User: The target is a bacterial DUF2958 domain-containing protein.

Target sequence: MISDYKDERQGRIPRLYQTESIPAEEKLIYHHFFIGDSHWYAAEFDGEDIFFGYAILNGDLQNAEWGYFSLQELKNVKFGPLRVEVDCSWEVKRFQEI

Starting minibinder: MTKEEKLELIKALLRVAAEDYPNNPPAQMAFFDSAFLAKKSDSLEELEEAIRAKAEKLPDRREGYEAALEVVREVAAQ

Predicted structure:
């Protein structure tokens, strides 16, 4: 569950701006978080709270976009009994492989 | 300053501003995102429109985007 995420440092994911020169299609995605049809694909993390990545909200692929999202906010997202999950089987891969 | 130099300055200022608000994630994300938009924009007018659109799309971050617009306007006036 994403609620446990804060207890470990994410030492291998790039820090903010470190992939700035890498095209979006070739950026590596280190984490996949999800709840229902909503997905967050993380490419950078500040070490504390702020991710940079690609977000799909409620399956809306037309409005999916790269941007910033907060670990603390994700921990508070609820849809009935559902909470944001960490995809524990995620293997690091390029954005274009998703 | 040229338009390109203004856009680069805006990007740098917004990144610094984002780092100064670690306990306000909506503002922090708005400043980071506005710097990202500055990188993608070809003009100050395009940047302002993009930030306004974000403020409407993400109302929880509106105050942060409005503060980012103030940074844009101050640099543009130079």
């Amino acid at each position: 569950m994403i609620s446990d995420y804060k207890d470990e440092r994410q030492g291998r994911i790039p820090r903010l701006y470190q992939t700035e020169s890498i095209p979006a299609e070739e950026k590596l995605i280190y984490h996949h978080f999800f709840i229902g049809d909503s997905h967050w694909y993380a490419a950078e993390f500040d070490g504390e709270d702020i991710f940079f990545g690609y977000a799909i909200l409620n399956g809306d692929l037309q409005n999916a976009e790269w941007g910033y999202f907060s670990l603390q906010e994700l921990k508070n997202v609820k849809f009935g009994p559902l909470r944001v999950e960490v995809d524990c089987s995620w293997e690091v891969k390029r954005f274009q492989e998703i | 300053m040229t338009k390109e130099e203004k856009l680069e300055l805006i990007k740098a200022l917004l990144r610094v501003a984002a780092e100064d608000y670690p306990n306000n994630p909506p503002a922090q994300m708005a400043f980071f995102d506005s710097a990202f938009l500055a990188k993608k924009s070809d003009s100050l007018e395009e940047l302002e429109e993009a930030i306004r659109a974000k403020a409407e799309k993400l109302p929880d971050r509106r105050e942060g985007y409005e503060a980012a617009l103030e940074v844009v306007r101050e640099v543009a006036a130079q």

Advisor: All structures and outcomes here are computed predictions, not measurements, and real binding may differ.

User: Binder D33, on helix 2, only grazes target G67 and Y68. Would D33S likely compromise the binder's hold?

Advisor: Yes, severely, with no reliable complex predicted. Serine may be too short or uncharged to support this spot, though such light contact hardly explains the loss. The starting sequence remains the working design.

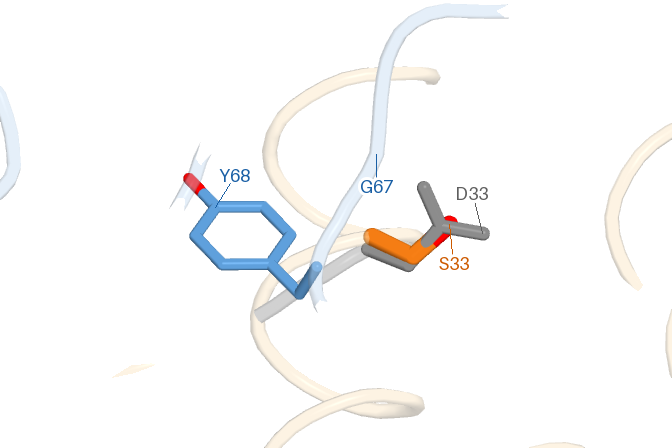
D33S overlaid on the earlier pose near target G67 and Y68, with the old side chain gray, the new orange and target residues blue. Each close-up shows one of several predicted models, with close polar atoms joined by dashes; a bond that most other predictions lack is treated as absent in the text.

User: Binder F36 rests against target F52 and W66, while K39 touches target E20 and hydrogen-bonds to its backbone. Does F36A/K39R push affinity up or down?

Advisor: Far down, in the prediction, and the binder finds no convincing placement. Alanine probably leaves a gap beside two aromatic rings, but the mutations can't be judged separately.

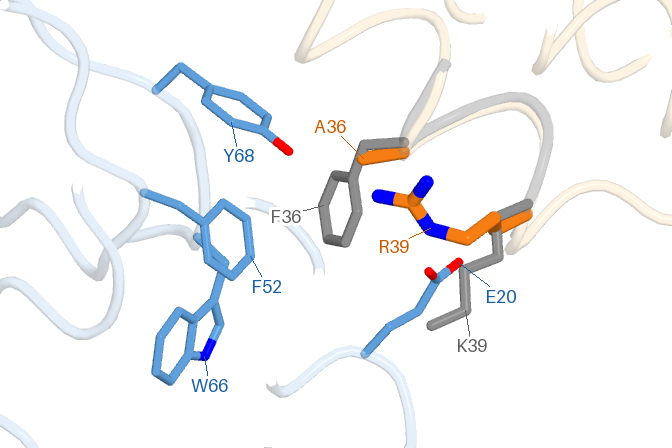
F36A/K39R overlaid on the earlier pose, with target E20, F52, W66 and Y68.

User: Binder R15 lies against target Y17 and forms a salt bridge with E20; binder R61 hydrogen-bonds to target Y68's backbone. True or false: R15L/R61T costs some binding.

Advisor: True, a large loss is expected, with no trustworthy pose. Leucine cannot form the salt bridge and threonine probably cannot reach the backbone, so either could be responsible.

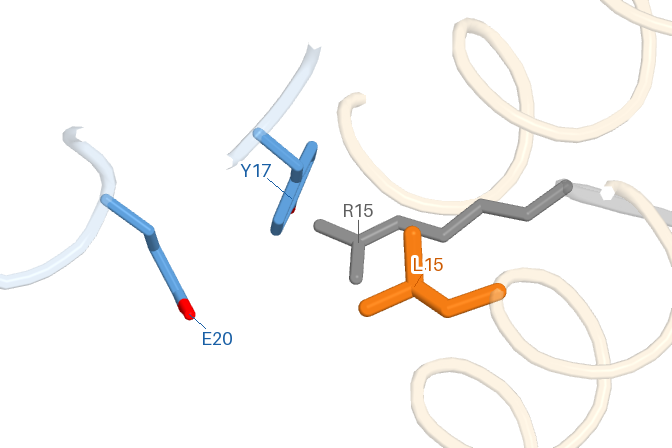
R15L beside target Y17 and E20.

User: Does D33Q/K39D leave the target bound more firmly? It changes the binder's light contact with target G67 and Y68, and its lysine at target E20.

Advisor: No, less firmly, according to the model. Q33 hydrogen-bonds to target Y68's backbone, but D39 puts a negative charge near E20, a likely source of repulsion. Binder K57 also loses its salt bridge to target E65, and R61 trades the Y68 backbone for a salt bridge with target E73.

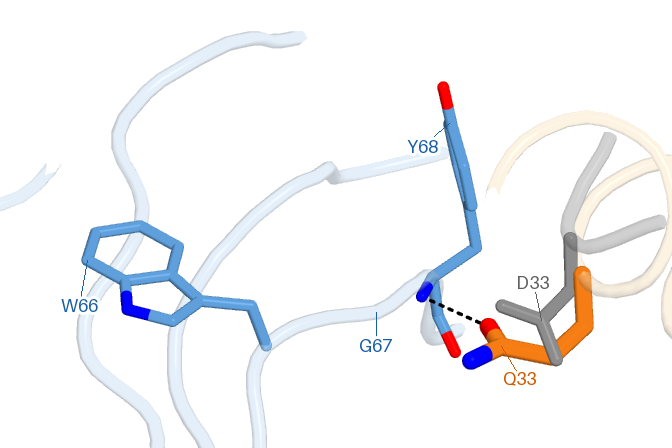
D33Q with target W66, G67 and Y68.

User: Binder Q28 sits against target I50. Is Q28M likely to make the binder stickier?

Advisor: No, likely less sticky. Methionine still touches I50, so the contacts don't explain the decline. A greasier side chain is not automatically better beside a hydrophobic residue.

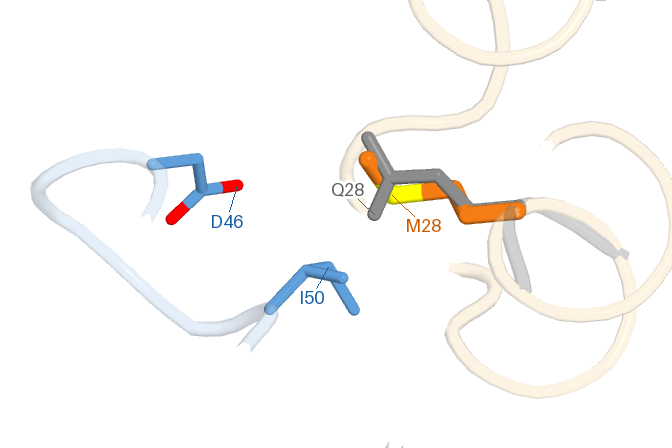
Q28M near target D46 and I50.

User: Identify the impact of R15K/F36Y/K57I on binding strength. Binder R15 meets target Y17 and E20, F36 meets F52 and W66, and K57 pairs with E65.

Advisor: Predicted strength drops sharply, and the complex becomes uncertain. Isoleucine cannot pair with E65, and lysine may not reproduce arginine's contacts, but this step singles out none of the three mutations.

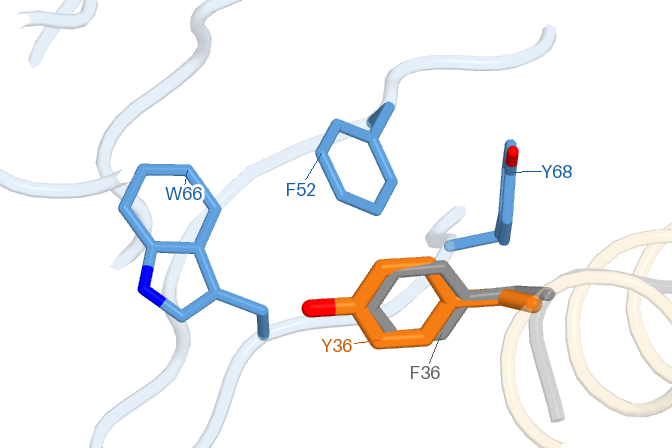
F36Y with target F52, W66 and Y68.

User: Would Q28E/F32I/K57E compromise the hold? Binder Q28 touches target I50, F32 nestles among L16, Y17, I50 and Y68, and K57 bridges to E65.

Advisor: Yes, probably by a lot. E28 keeps target I50 but sits near negatively charged D46, I32 reaches only Y17 and Y68, and E57 has no stable partner. Binder F36 picks up target Y68, while R61 loses its hydrogen bond there. Mismatched charges and thinner packing plausibly both contribute.

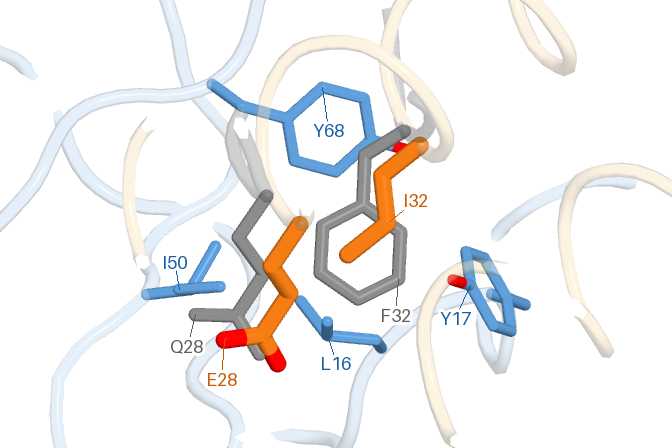
Q28E/F32I with target L16, Y17, I50 and Y68.

User: Binder K54 and K57, on helix 3, both form salt bridges with target E65. I'd welcome your opinion on which way K54H/K57R moves affinity.

Advisor: Up, the model suggests, and this becomes the working design. H54 hydrogen-bonds to E65, while R57 keeps the salt bridge and adds contact with target N63. Binder M29 now reaches target E73, and D33 settles against Y68 and hydrogen-bonds to its backbone. The pair may seat helix 2 better, though neither mutation earns the credit alone.

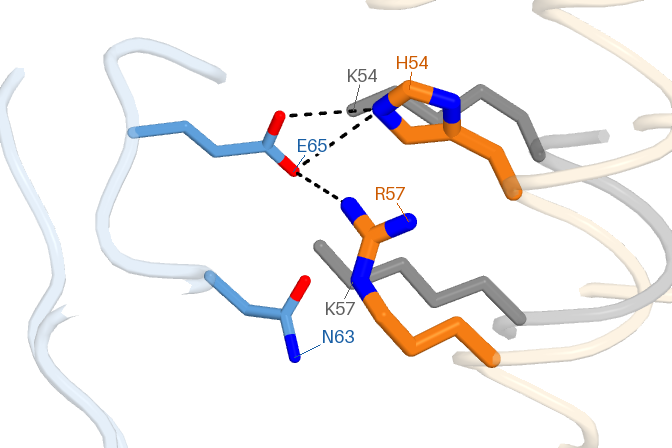
K54H/K57R beside target N63 and E65.

User: True or false: F36Y alone, at the binder ring touching target F52 and W66, costs binding.

Advisor: False; it is predicted to gain binding and joins the working design. Y36 touches the same two residues, so no new contact explains the gain. Tyrosine preserves the aromatic packing, and its earlier poor showing may reflect the accompanying mutations.

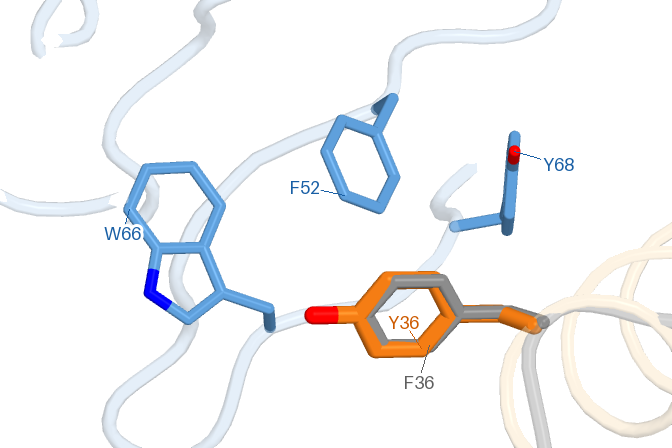
F36Y against target F52, W66 and Y68.

User: Binder F32 contacts target L16, Y17, I50 and Y68, D33 bonds to Y68's backbone, and Y36 meets F52 and W66. I'm curious whether F32Q/D33Q/Y36F binds more firmly than the working design.

Advisor: No, far less firmly in the prediction, which gives no dependable pose. Losing the ring at 32 may matter, but the step also replaces the aspartate and undoes the favorable tyrosine.

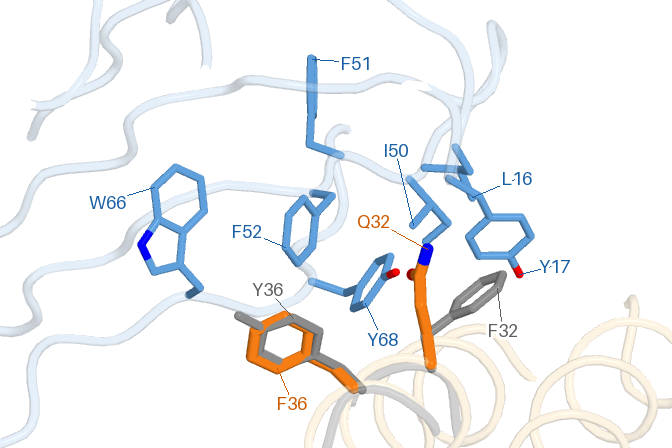
F32Q and Y36F overlaid on the earlier pose, with target L16, Y17, I50, F52, W66 and Y68.

User: Is R15L/P26I/M29Q likely to make the binder stickier? Binder R15 engages target Y17 and E20, P26 brushes E73, and M29 spans Y68, F69, S70 and E73.

Advisor: No, likely much less sticky, and the model cannot place it with confidence. The salt bridge from 15 is no longer possible, and polar glutamine may suit methionine's broad contact poorly. The individual effects remain unresolved.

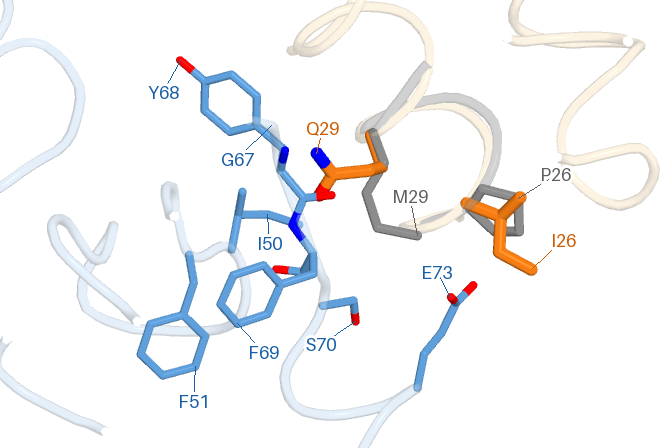
P26I and M29Q overlaid on the earlier pose, near target I50, Y68, F69, S70 and E73.

User: Binder K11 pairs with target E20, F32 sits among L16, Y17, I50 and Y68, and R61 bonds to Y68's backbone. What does K11R/F32W/R61I do to binding strength?

Advisor: Computed strength falls steeply, with no clear binding arrangement. R11 keeps the charge, but tryptophan may crowd its site and isoleucine's side chain cannot hydrogen-bond. Which matters most is unknown.

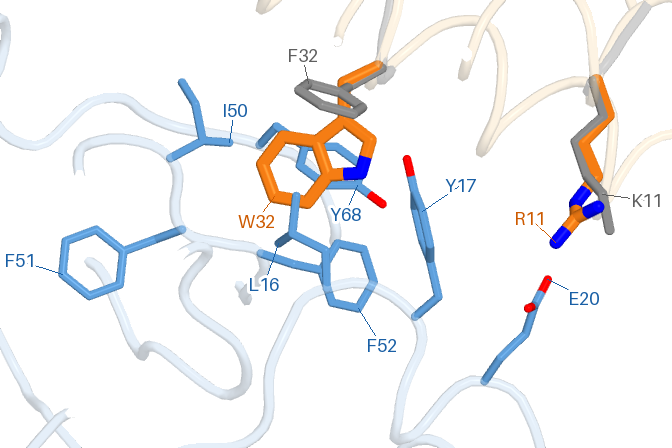
K11R and F32W overlaid on the earlier pose, with target L16, Y17, E20, I50 and Y68.

User: Would Q28I/R57D compromise the hold? Binder Q28 touches target I50, and R57 engages N63 and E65.

Advisor: Yes, it is expected to weaken greatly. I28 still meets target I50, but D57 makes no lasting contact. Binder M29 loses target E73, although K39 gains a hydrogen bond to E20's backbone. Reversing the charge facing E65 is a likely cause, and I28 may add to it.

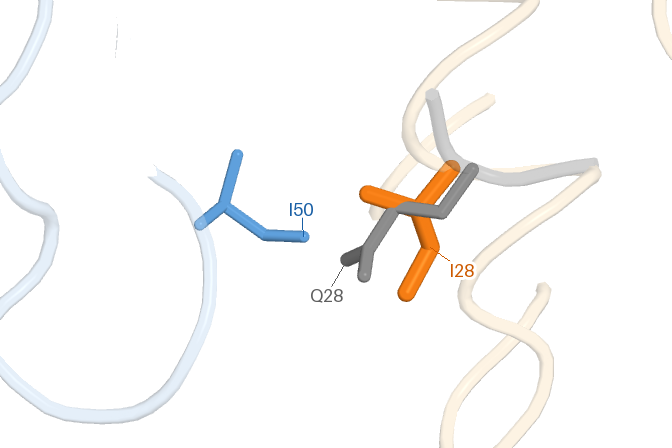
Q28I beside target I50.

User: Binder E19 skims target Y17, M29 covers Y68, F69, S70 and E73, and R57 holds N63 and E65. Does E19K/M29Q/R57M send affinity up or down?

Advisor: Well down, by prediction, leaving no credible pose. Methionine at 57 cannot form a salt bridge, and glutamine at 29 may pack less well. Neither is separated from the charge reversal at 19.

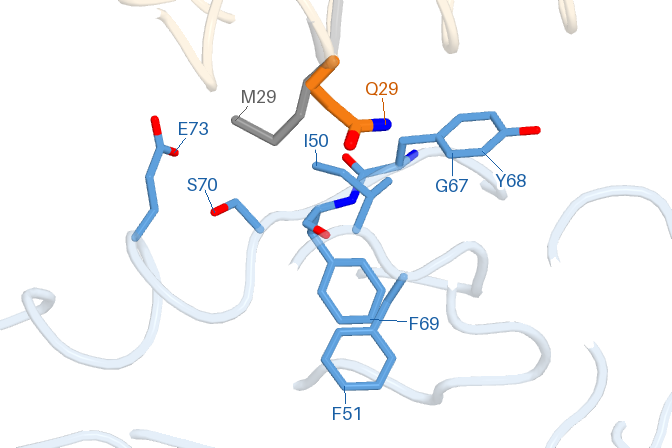
M29Q overlaid on the earlier pose, near target I50, Y68, F69, S70 and E73.

User: True or false: F32H costs binding, given that binder F32 contacts target L16, Y17, I50 and Y68.

Advisor: False; predicted binding is about the same, and the working design stays as it is. H32 keeps target Y17 and Y68 and hydrogen-bonds to Y17, but lets go of L16 and I50. The new bond may offset the lost hydrophobic contact.

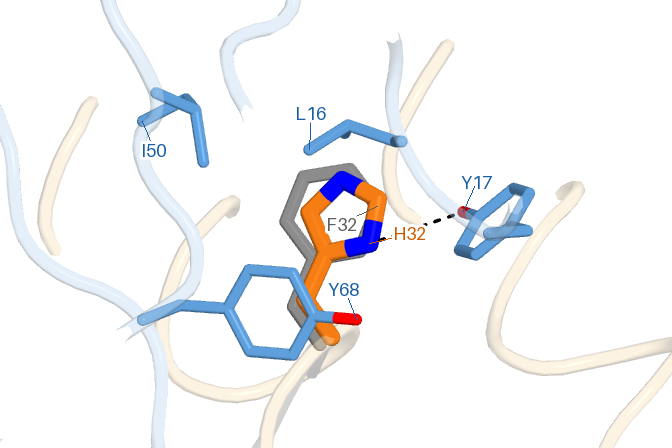
F32H among target L16, Y17, I50 and Y68.

User: Does P26L/Q28R/F32H leave the target bound more firmly? Binder P26 hardly reaches target E73, Q28 touches I50, and F32 meets L16, Y17, I50 and Y68.

Advisor: Yes, more firmly in the model, and all three mutations enter the working design. L26 rests on target E73, R28 keeps I50 and adds a salt bridge with D46, and H32 bonds to Y17 while touching Y68. Binder K39 also gains a salt bridge with target E20. Since F32H alone changes little, the gain probably involves L26, R28 or both.

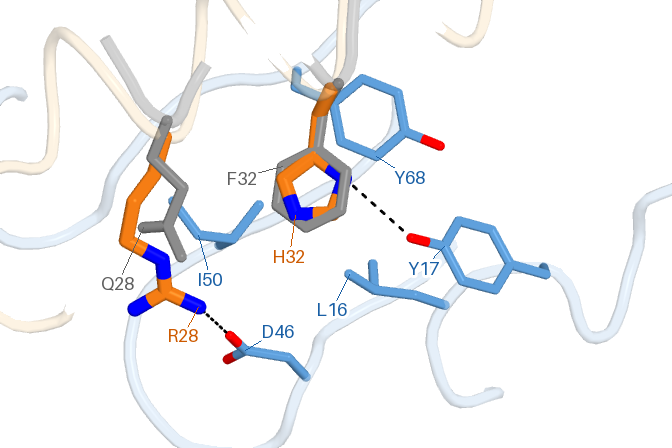
Q28R and F32H with target L16, Y17, D46, I50 and Y68.

User: Binder L26 lies against target E73, and Y36 against F52 and W66. Is L26Y/Y36W likely to make it stickier?

Advisor: No, likely less sticky. Both new rings keep those partners, but binder P25 loses contact with target E73 and K39 loses its salt bridge to E20. The extra bulk may nudge helix 2 out of position.

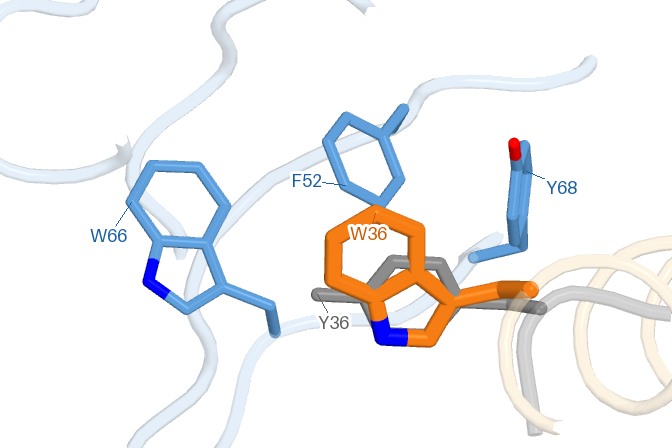
Y36W with target F52, W66 and Y68.

User: Identify the impact of L26I/R61I, where binder L26 touches target E73 and R61 bonds to target Y68's backbone.

Advisor: Expected binding strength decreases greatly, and no reliable pose emerges. I61 cannot supply arginine's hydrogen bond, and isoleucine's branching may fit poorly at 26. Every replacement of R61 fares badly, though always alongside other mutations.

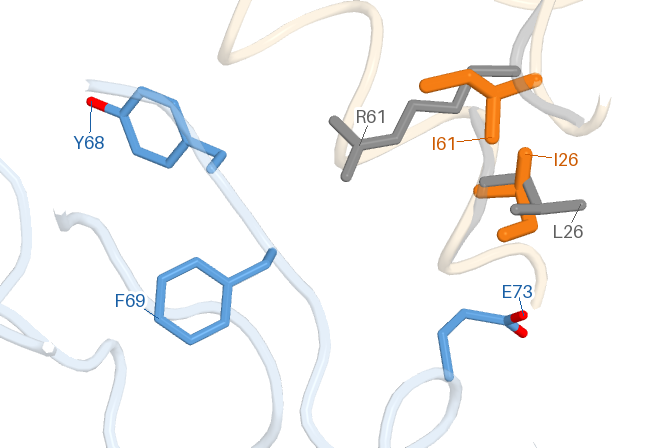
L26I/R61I overlaid on the earlier pose, with target Y68, F69 and E73.

User: Which design is best overall?

Advisor: The one carrying P26L/Q28R/F32H/F36Y/K54H/K57R, which has a confidently modelled interface and is predicted to bind far better than the start.

Final sequence: MTKEEKLELIKALLRVAAEDYPNNPLARMAFHDSAYLAKKSDSLEELEEAIRAHAERLPDRREGYEAALEVVREVAAQ

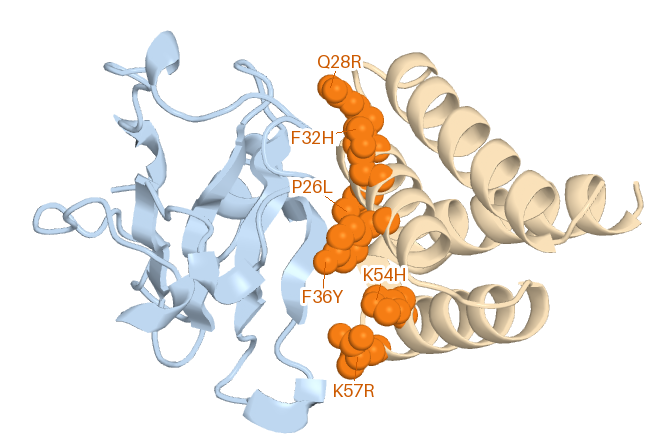
The final complex, with the target pale blue, the binder pale orange and side chains changed from the start as orange spheres.

User: What does this target want from a binder?

Advisor: The predictions favor close packing by binder helix 2, surrounded by positive and hydrogen-bonding side chains. At the center, they favor M29 across target Y68, F69, S70 and E73, phenylalanine or histidine at 32 by Y17 and Y68, and tyrosine at 36 against F52 and W66. Binder P25 and L26 add contact with target E73, while D33 and R61 hydrogen-bond to the target's Y68 backbone.

Around that center, the target's acidic residues pair with binder donors and positive charges: E20 with R15 and K39, D46 with R28, and E65 with H54 and R57.

The predictions argue against serine at 33 and methionine at 28, each tested alone. Less certainly, because the evidence comes from combined mutations, they disfavor acidic residues at 28, 39 or 57, replacing R15, M29 or R61, and either removing the rings at 32 and 36 or enlarging them to tryptophan.